Substitutions in a nanobody against a Corallococcus DUSAM domain-containing protein

An arginine stands out on the largely helical site this nanobody faces, a positive charge among threonine, aromatic and aliphatic side chains. The target is a DUSAM domain-containing protein from Corallococcus, possibly just one domain of it. All structures and outcomes here are computed predictions, and none has been measured.

Target sequence: MTSDDWRKVIDLGLALANGADLPQDPEMPELLRRMAPEVGLSRADANAALASAADTASLVREIHRRTREGTYRLGRAFGASDSLKMSGDRAGARKVLEDAMAAEVVPLYRAQLQAYLDHVDEPDDT

Starting nanobody: EVQLVESGGGLVQPGRSLTLSCAASGFTIDGDLIGWYRQAPGKQRELVAAILGGGTKYADSVKGRFTISRDNAKNSIYLQMNSLRPEDTALYYCARSALINGYLLVDVWGQGTQVTVSS

Predicted starting complex, target first:
Amino acid sequence: MTSDDWRKVIDLGLALANGADLPQDPEMPELLRRMAPEVGLSRADANAALASAADTASLVREIHRRTREGTYRLGRAFGASDSLKMSGDRAGARKVLEDAMAAEVVPLYRAQLQAYLDHVDEPDDT
Amino acid sequence: EVQLVESGGGLVQPGRSLTLSCAASGFTIDGDLIGWYRQAPGKQRELVAAILGGGTKYADSVKGRFTISRDNAKNSIYLQMNSLRPEDTALYYCARSALINGYLLVDVWGQGTQVTVSS
């Protein structure tokens, strides 16, 4: 898994959003098999989608949608958590991050939420 | 459908200020990772400033001079550029990104607005 793989799959999603067709790239099927688990889909879901062009396009859109929603969820959760911490409500700040974590399926976004939760527990809060 | 439209560029003298605006349509920017990028002649596009939730990030070359802000009611972001220098001359782009392992991966670009700093 590389940052280049992420760039490729995001670019595919953007192309579909702009009305272009997916390219005839012999490397795309394995790219999608690698990237589906990165957003909380299974390799089996990816294999099933690759059986048709329409389902392949839907898979690409879903991967893109999950990166959009995960980024959005982080932004809202971090903003709300920071505001609550500034007002002295660390329990509320933790709750907002825990609620975002419960809704998040993408491993990389879960990792970033966990890092924020660990900061909420820093000694200056004890 | 999903669009970002920049405005506010122009020709200014060194030391002066400009405010760039970026209006979003087709999505609500509330909580989104939005930023400004610039491309000087003969150079690669570089991040200038980004905003996500309550956090901001700036390129070292603009810290203390540029300020990014968001107005959710107007579905817009802004770049206040103070103490402009000739090296700030560039085409400035608004962009929406996904956050991937600590770096920004753009998924929507604006068309760009030209800023030229010259005497």

Numbering runs sequentially along each chain, not by an antibody scheme. At the start, the target's Arg68 forms a salt bridge with the binder's Asp32 and lies against the binder's Arg96, despite their like charge. The binder's CDR3 also reaches target Ser3, Trp6, Arg7 and Ile10, along with His64, Thr71 and Tyr109. Each mutant is made from, and compared with, the best design so far, called the baseline.

1. With p.Val106Ile in CDR3, predicted binding is much weaker. The binder's Val106 has no steady contact with the target, and the mutant cannot be placed reliably. The contacts do not explain why one extra methylene costs so much. Valine stays.

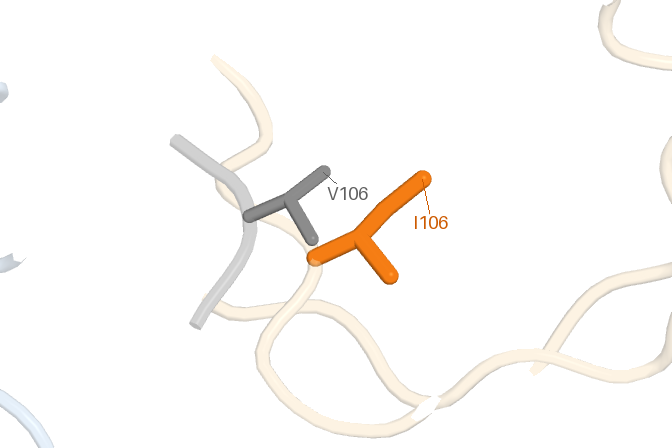
The p.Val106Ile site, with no target residue near enough to draw; close-ups show the old side chain in gray, the new in orange and target residues in blue. Dashes in these pictures mark polar contacts in a single prediction; the discussion ignores those that don't recur across predictions.

2. The pair p.Asp30Tyr/p.Asp107Leu, in CDR1 and CDR3, underperforms badly in silico. The binder's Asp30 only grazes target Tyr72 and Arg76, whereas its Asp107 hydrogen-bonds to target His64. Leucine's side chain cannot make that bond, which is a plausible cause, but with two substitutions and no trustworthy pose the blame cannot be assigned. Neither is kept.

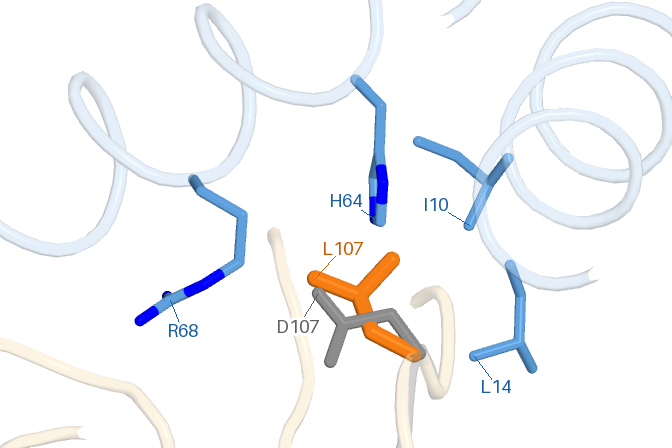
The p.Asp107Leu substitution, laid onto the baseline pose, with target Ile10, Leu14, His64 and Arg68.

3. Predicted binding is reduced by p.Ser97Leu in CDR3. The binder's Ser97 makes only glancing contact with target Thr71, and the leucine mutant's placement is uncertain, so the contacts offer no clear reason. The baseline stands.

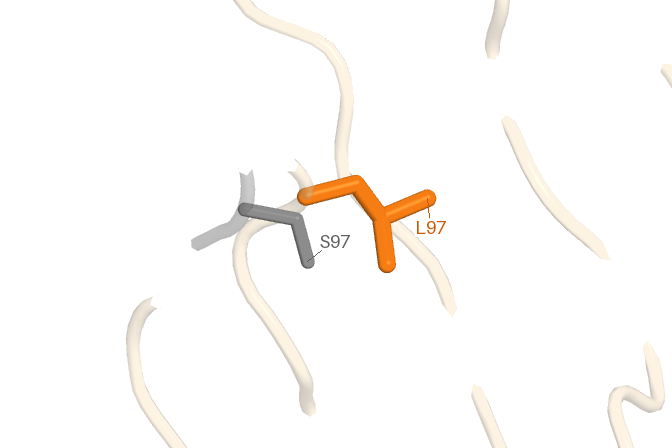
The p.Ser97Leu site, with no target residue close enough to show.

4. Combining p.Tyr103Thr/p.Asp107Ile in CDR3 makes predicted binding far weaker. In the baseline, Tyr103 rests on target Ser3 and hydrogen-bonds to its backbone, while Asp107 bonds to target His64. Threonine is probably too short to stand in for tyrosine, and isoleucine has no polar side-chain group. Either loss could matter, though no dependable pose is available to check, and both substitutions are dropped.

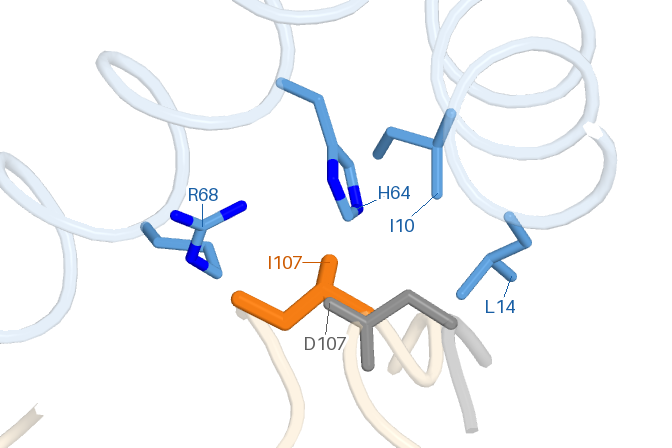
The p.Asp107Ile substitution beside target Ile10, Leu14, His64 and Arg68.

5. On its own, p.Asp107Ser greatly reduces predicted binding. This isolates the binder residue that bonds to target His64, and again the complex cannot be modelled with confidence. Serine is polar, but shorter than aspartate and uncharged. Taken with the leucine and isoleucine mutants, this suggests that the spot near target His64 and Arg68 favors a carboxylate's reach or charge. Asp107 is retained.

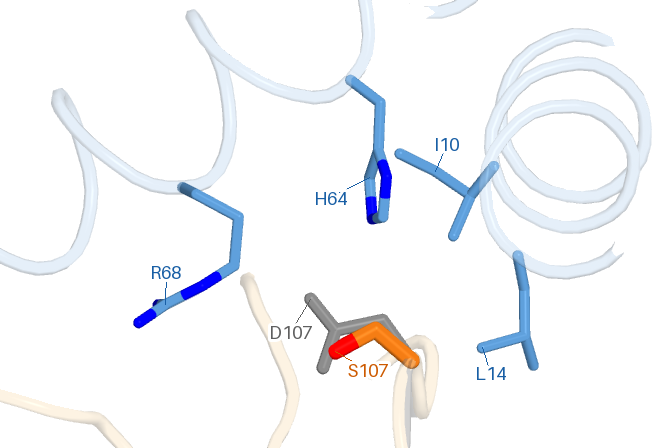
The p.Asp107Ser substitution, overlaid on the baseline pose, with target Ile10, Leu14, His64 and Arg68.

6. In CDR2, p.Leu52Asn/p.Gly53Asp gives much weaker predicted binding. The binder's Leu52 lies over target Gly75, and its Gly53 skims target Gly75 and Gly79. Glycines leave a flat patch on a helix that a nonpolar side chain can cover, and polar groups may be costly to bury there. That remains an inference, since the mutant has no reliable pose. It is set aside.

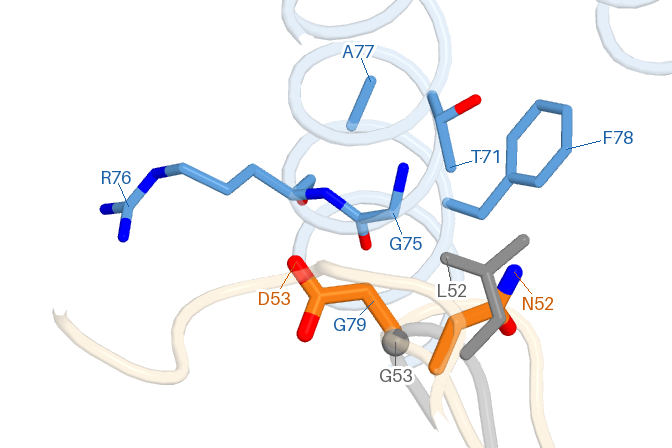
The p.Leu52Asn/p.Gly53Asp pair, laid onto the baseline pose, with target Thr71, Gly75, Arg76, Phe78 and Gly79.

7. The CDR1 mutant p.Phe27Tyr underperforms in silico by a wide margin. The binder's Phe27 only brushes target Arg68, and with the added hydroxyl no convincing complex emerges. So slight a contact does not account for the loss. Phenylalanine stays.

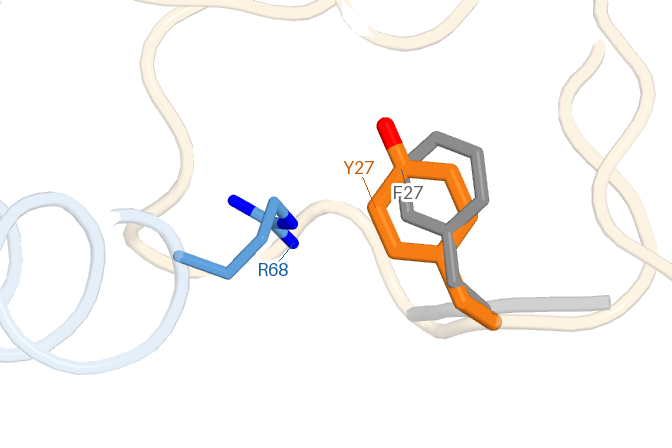
The p.Phe27Tyr substitution, superposed on the baseline pose, near target Arg68.

8. With p.Leu33Tyr in CDR1, predicted binding is stronger. The binder's Leu33 sits against target Thr71; Tyr33 keeps that contact and extends to target Gly75, which the binder's Leu52 gives up. A flat ring probably suits the exposed helix surface at this glycine. CDR3 adjusts too: the Ser97 backbone bonds to target Arg68, and Leu99 gains packing against target Leu74 and a backbone hydrogen bond to target Gln112. This mutant becomes the baseline.

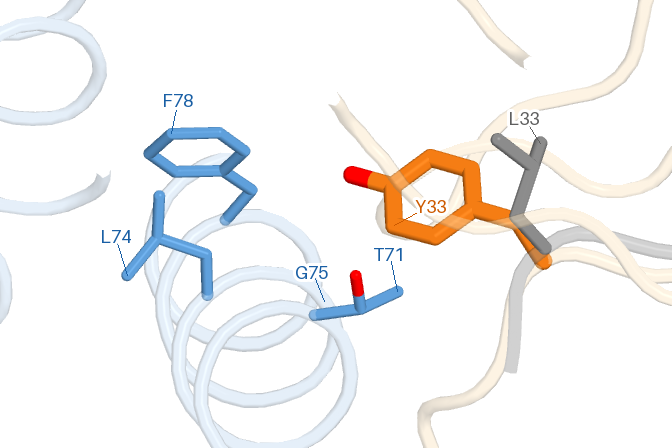
The p.Leu33Tyr substitution with target Thr71, Leu74, Gly75 and Phe78.

9. Predicted binding is improved by p.Ala98Leu in CDR3. The binder's Ala98 scarcely reaches target Ile10, Arg68 and Thr71, whereas leucine nestles against Ile10, Thr67 and Arg68, apparently filling space between helices that a methyl leaves open. The binder's Ser97 loses its backbone bond to target Arg68. Its Asp107, salt-bridged to that arginine in the preceding model, now bonds to target His64 instead, as at the start. Leu98 is carried forward.

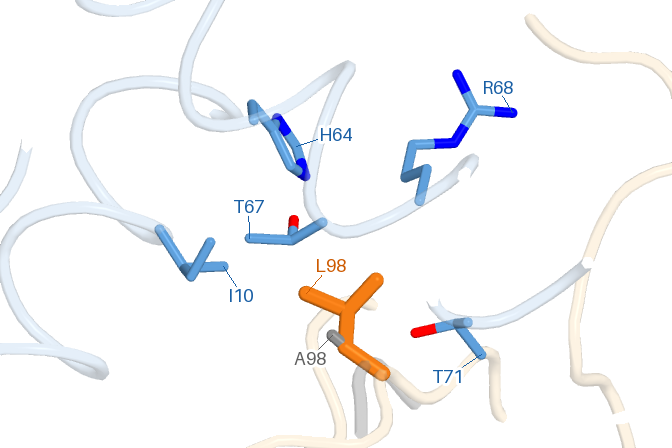
The p.Ala98Leu substitution among target Ile10, His64, Thr67, Arg68 and Thr71.

10. Further along CDR3, p.Asn101Phe leaves predicted binding essentially unchanged. The binder's Asn101 lightly touches target Trp6, Leu108 and Gln112, and phenylalanine makes fuller contact with Trp6 and Leu108. The ring looks well matched to these nonpolar neighbors, yet the extra packing brings no net gain. Asn101 stays.

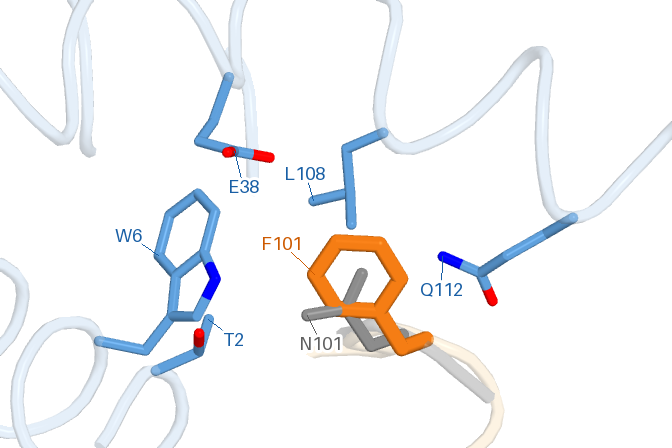
The p.Asn101Phe substitution with target Thr2, Trp6, Glu38, Leu108 and Gln112.

11. The CDR2 and CDR3 pair p.Gly53Leu/p.Leu99Ile underperforms in silico. Binder position 53 goes from grazing target Arg76 to leaning on target Tyr72. Ile99 keeps leucine's packing against target Thr71 and Leu74 and its backbone bonds to Thr71 and Tyr109, but loses the one to Gln112. The binder's Tyr33 also comes off target Thr71. Branching next to the backbone may disturb the loop's fit, although the two substitutions cannot be separated. Neither is adopted.

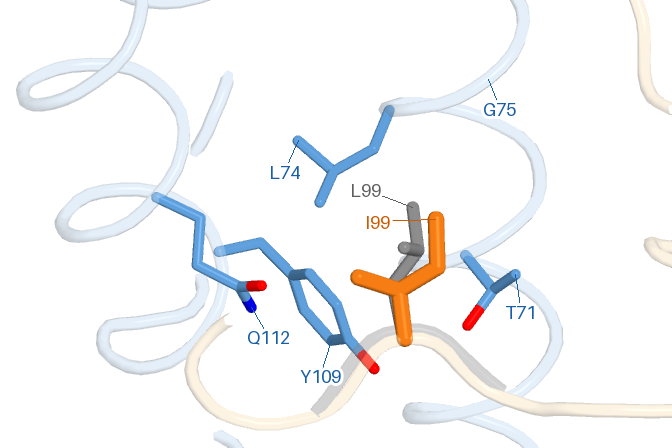
The p.Leu99Ile substitution with target Thr71, Leu74, Gly75, Tyr109 and Gln112.

12. With p.Asn101Gly in CDR3, predicted binding is about the same. Glycine keeps asparagine's faint contacts with target Leu108 and Gln112 but not Trp6, and the binder's Gly102 loses its backbone bond to target Gln112. Since glycine, asparagine and phenylalanine fare alike, this side chain seems to contribute little. The baseline is unchanged.

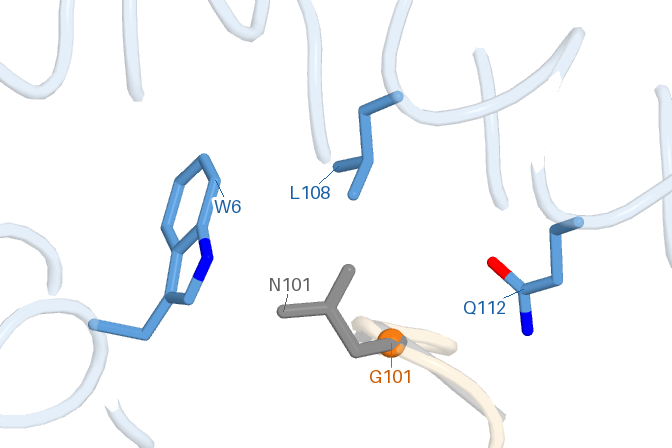
The p.Asn101Gly substitution near target Trp6, Leu108 and Gln112.

13. The CDR1 and CDR3 pair p.Gly31Asn/p.Ser97Leu outperforms the baseline in silico. Where the binder's Gly31 hardly meets target Tyr72, Asn31 lies against it and hydrogen-bonds to it, and the binder's Leu52 now contacts that tyrosine too. Leu97, like serine, only skims target Thr71. The new contacts point to Asn31, especially as p.Ser97Leu alone was unfavorable in mutant 3, but that was a different background and Asn31 is not tested alone. Both enter the baseline.

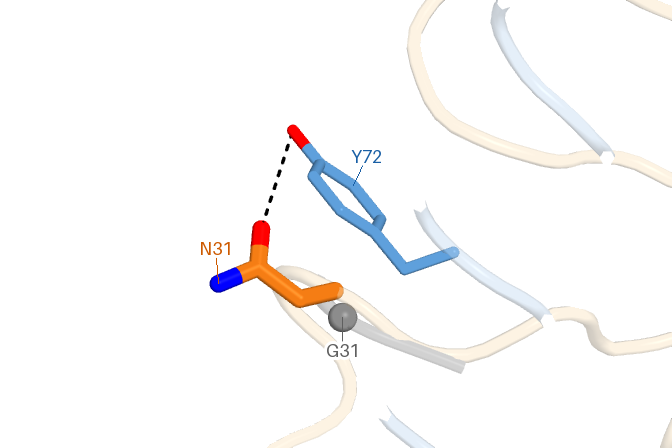
The p.Gly31Asn substitution beside target Tyr72.

14. Predicted binding is weaker with p.Leu99Ser in CDR3. The binder's Leu99 rests against target Thr71, Leu74 and Phe78, while its backbone bonds to Thr71, Tyr109 and Gln112. Serine preserves those bonds and adds a side-chain bond to Gln112, but packs only against Thr71. Elsewhere, binder Glu1 gains a backbone bond to target Asn18, binder Gly102 loses its bond to target Gln112, and binder Val108 leaves target Leu14. The new hydrogen bonds apparently do not repay the lost hydrophobic contact, and leucine stays.

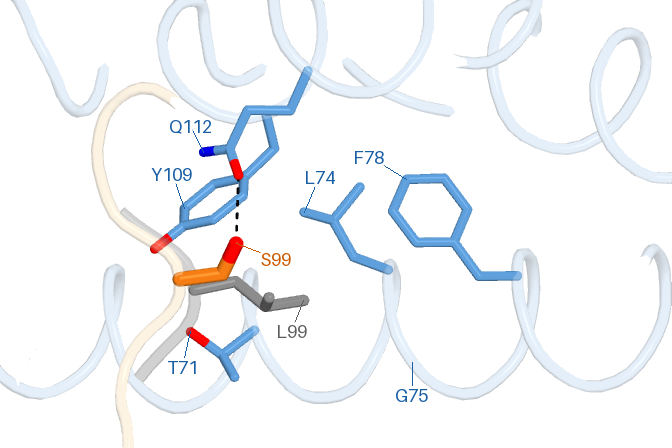
The p.Leu99Ser substitution with target Thr71, Leu74, Gly75, Phe78, Tyr109 and Gln112.

15. In CDR2, p.Leu52Tyr/p.Gly53Phe leaves predicted binding roughly level. The binder's Leu52 covers target Tyr72 and Gly75, whereas Tyr52 covers only Gly75. Phe53 settles against target Tyr72 and Arg76, where glycine merely brushed the arginine. Contact with Tyr72 thus passes from one binder position to the next, and the gains and losses may cancel. The pair is not kept.

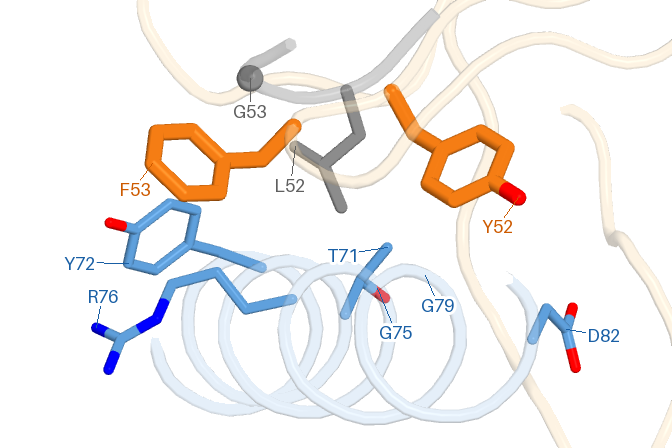
The p.Leu52Tyr/p.Gly53Phe pair with target Thr71, Tyr72, Gly75, Arg76, Gly79 and Asp82.

16. With p.Asp32Met/p.Ile100Val, in CDR1 and CDR3, predicted binding is sharply reduced. The binder's Asp32 forms a salt bridge with target Arg68; neutral methionine cannot, and lies against target Tyr72 instead. The binder's Ile100 contacts target Trp6 and Thr67, while the shorter valine reaches only Trp6. The whole pose shifts: binder Asn31 meets target Arg76, binder Leu52 leaves target Tyr72 and Gly75, and binder Val2 loses its backbone bond to target Asn18. The missing salt bridge is a likely cause, though valine may contribute. The baseline holds.

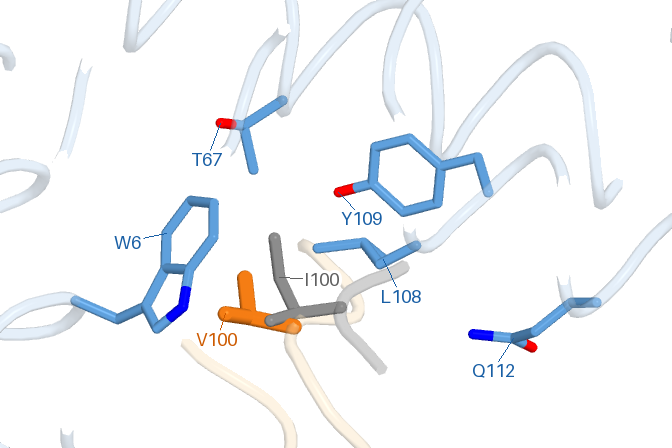
The p.Ile100Val substitution with target Trp6, Thr67, Leu108, Tyr109 and Gln112.

17. The CDR1 and CDR3 pair p.Asp32Glu/p.Asn101Phe underperforms heavily in silico. In the baseline, Asp32 pairs with target Arg68, and Asn101 has only marginal contact with target Met1, Trp6, Leu108 and Gln112. The mutant cannot be positioned with any certainty. Because p.Asn101Phe was neutral on an earlier baseline, suspicion falls on glutamate, which keeps the charge but may carry it too far out for the salt bridge. Neither substitution is kept.

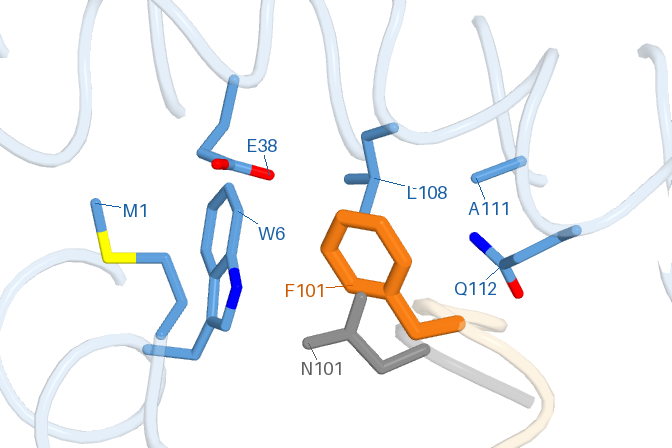
The p.Asn101Phe substitution, laid onto the baseline pose, with target Met1, Trp6, Glu38, Leu108, Ala111 and Gln112.

The best design overall is mutant 13, which carries p.Gly31Asn/p.Leu33Tyr/p.Ser97Leu/p.Ala98Leu relative to the start. Its predicted binding is far stronger than the starting nanobody's, and its interface is modelled with confidence.

Final nanobody: EVQLVESGGGLVQPGRSLTLSCAASGFTIDNDYIGWYRQAPGKQRELVAAILGGGTKYADSVKGRFTISRDNAKNSIYLQMNSLRPEDTALYYCARLLLINGYLLVDVWGQGTQVTVSS

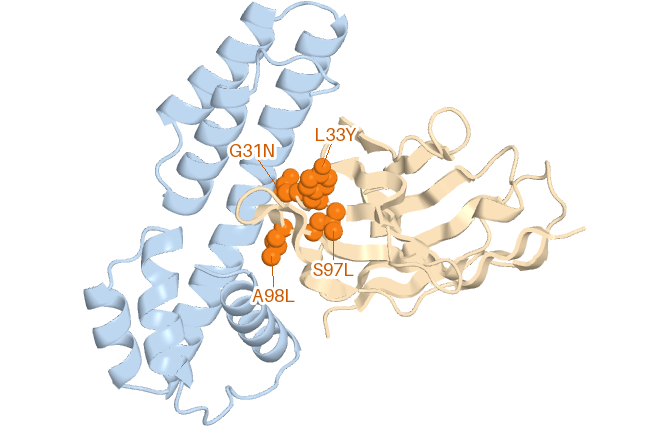
The whole final complex, with the target in pale blue, the binder in pale orange and the side chains that differ from the start as orange spheres.

Against this target, the predictions favor a nonpolar CDR3 core supported by precisely placed carboxylates. Leucine suits binder position 98, against target Ile10, Thr67 and Arg68, and position 99, against target Thr71, Leu74 and Phe78, where the loop's backbone also hydrogen-bonds to the target. The binder's Ile100, Tyr103 and Leu105 cover the target's N-terminal helix. Aspartate is preferred at binder positions 32 and 107, facing target Arg68 and His64, although only 107 is tested alone. In CDR1, the models favor tyrosine at 33, over target Thr71, and asparagine at 31, beside target Tyr72, the latter tested only together with binder Leu97.

The predictions argue against replacing either aspartate, trading the packing of binder Leu99 for a hydrogen bond, or making binder positions 52 and 53 polar together. Even conservative substitutions at binder Phe27 and Val106 are strongly disfavored, despite little contact with the target. Extra aromatic bulk at binder position 101, or at 52 and 53, brings no predicted benefit.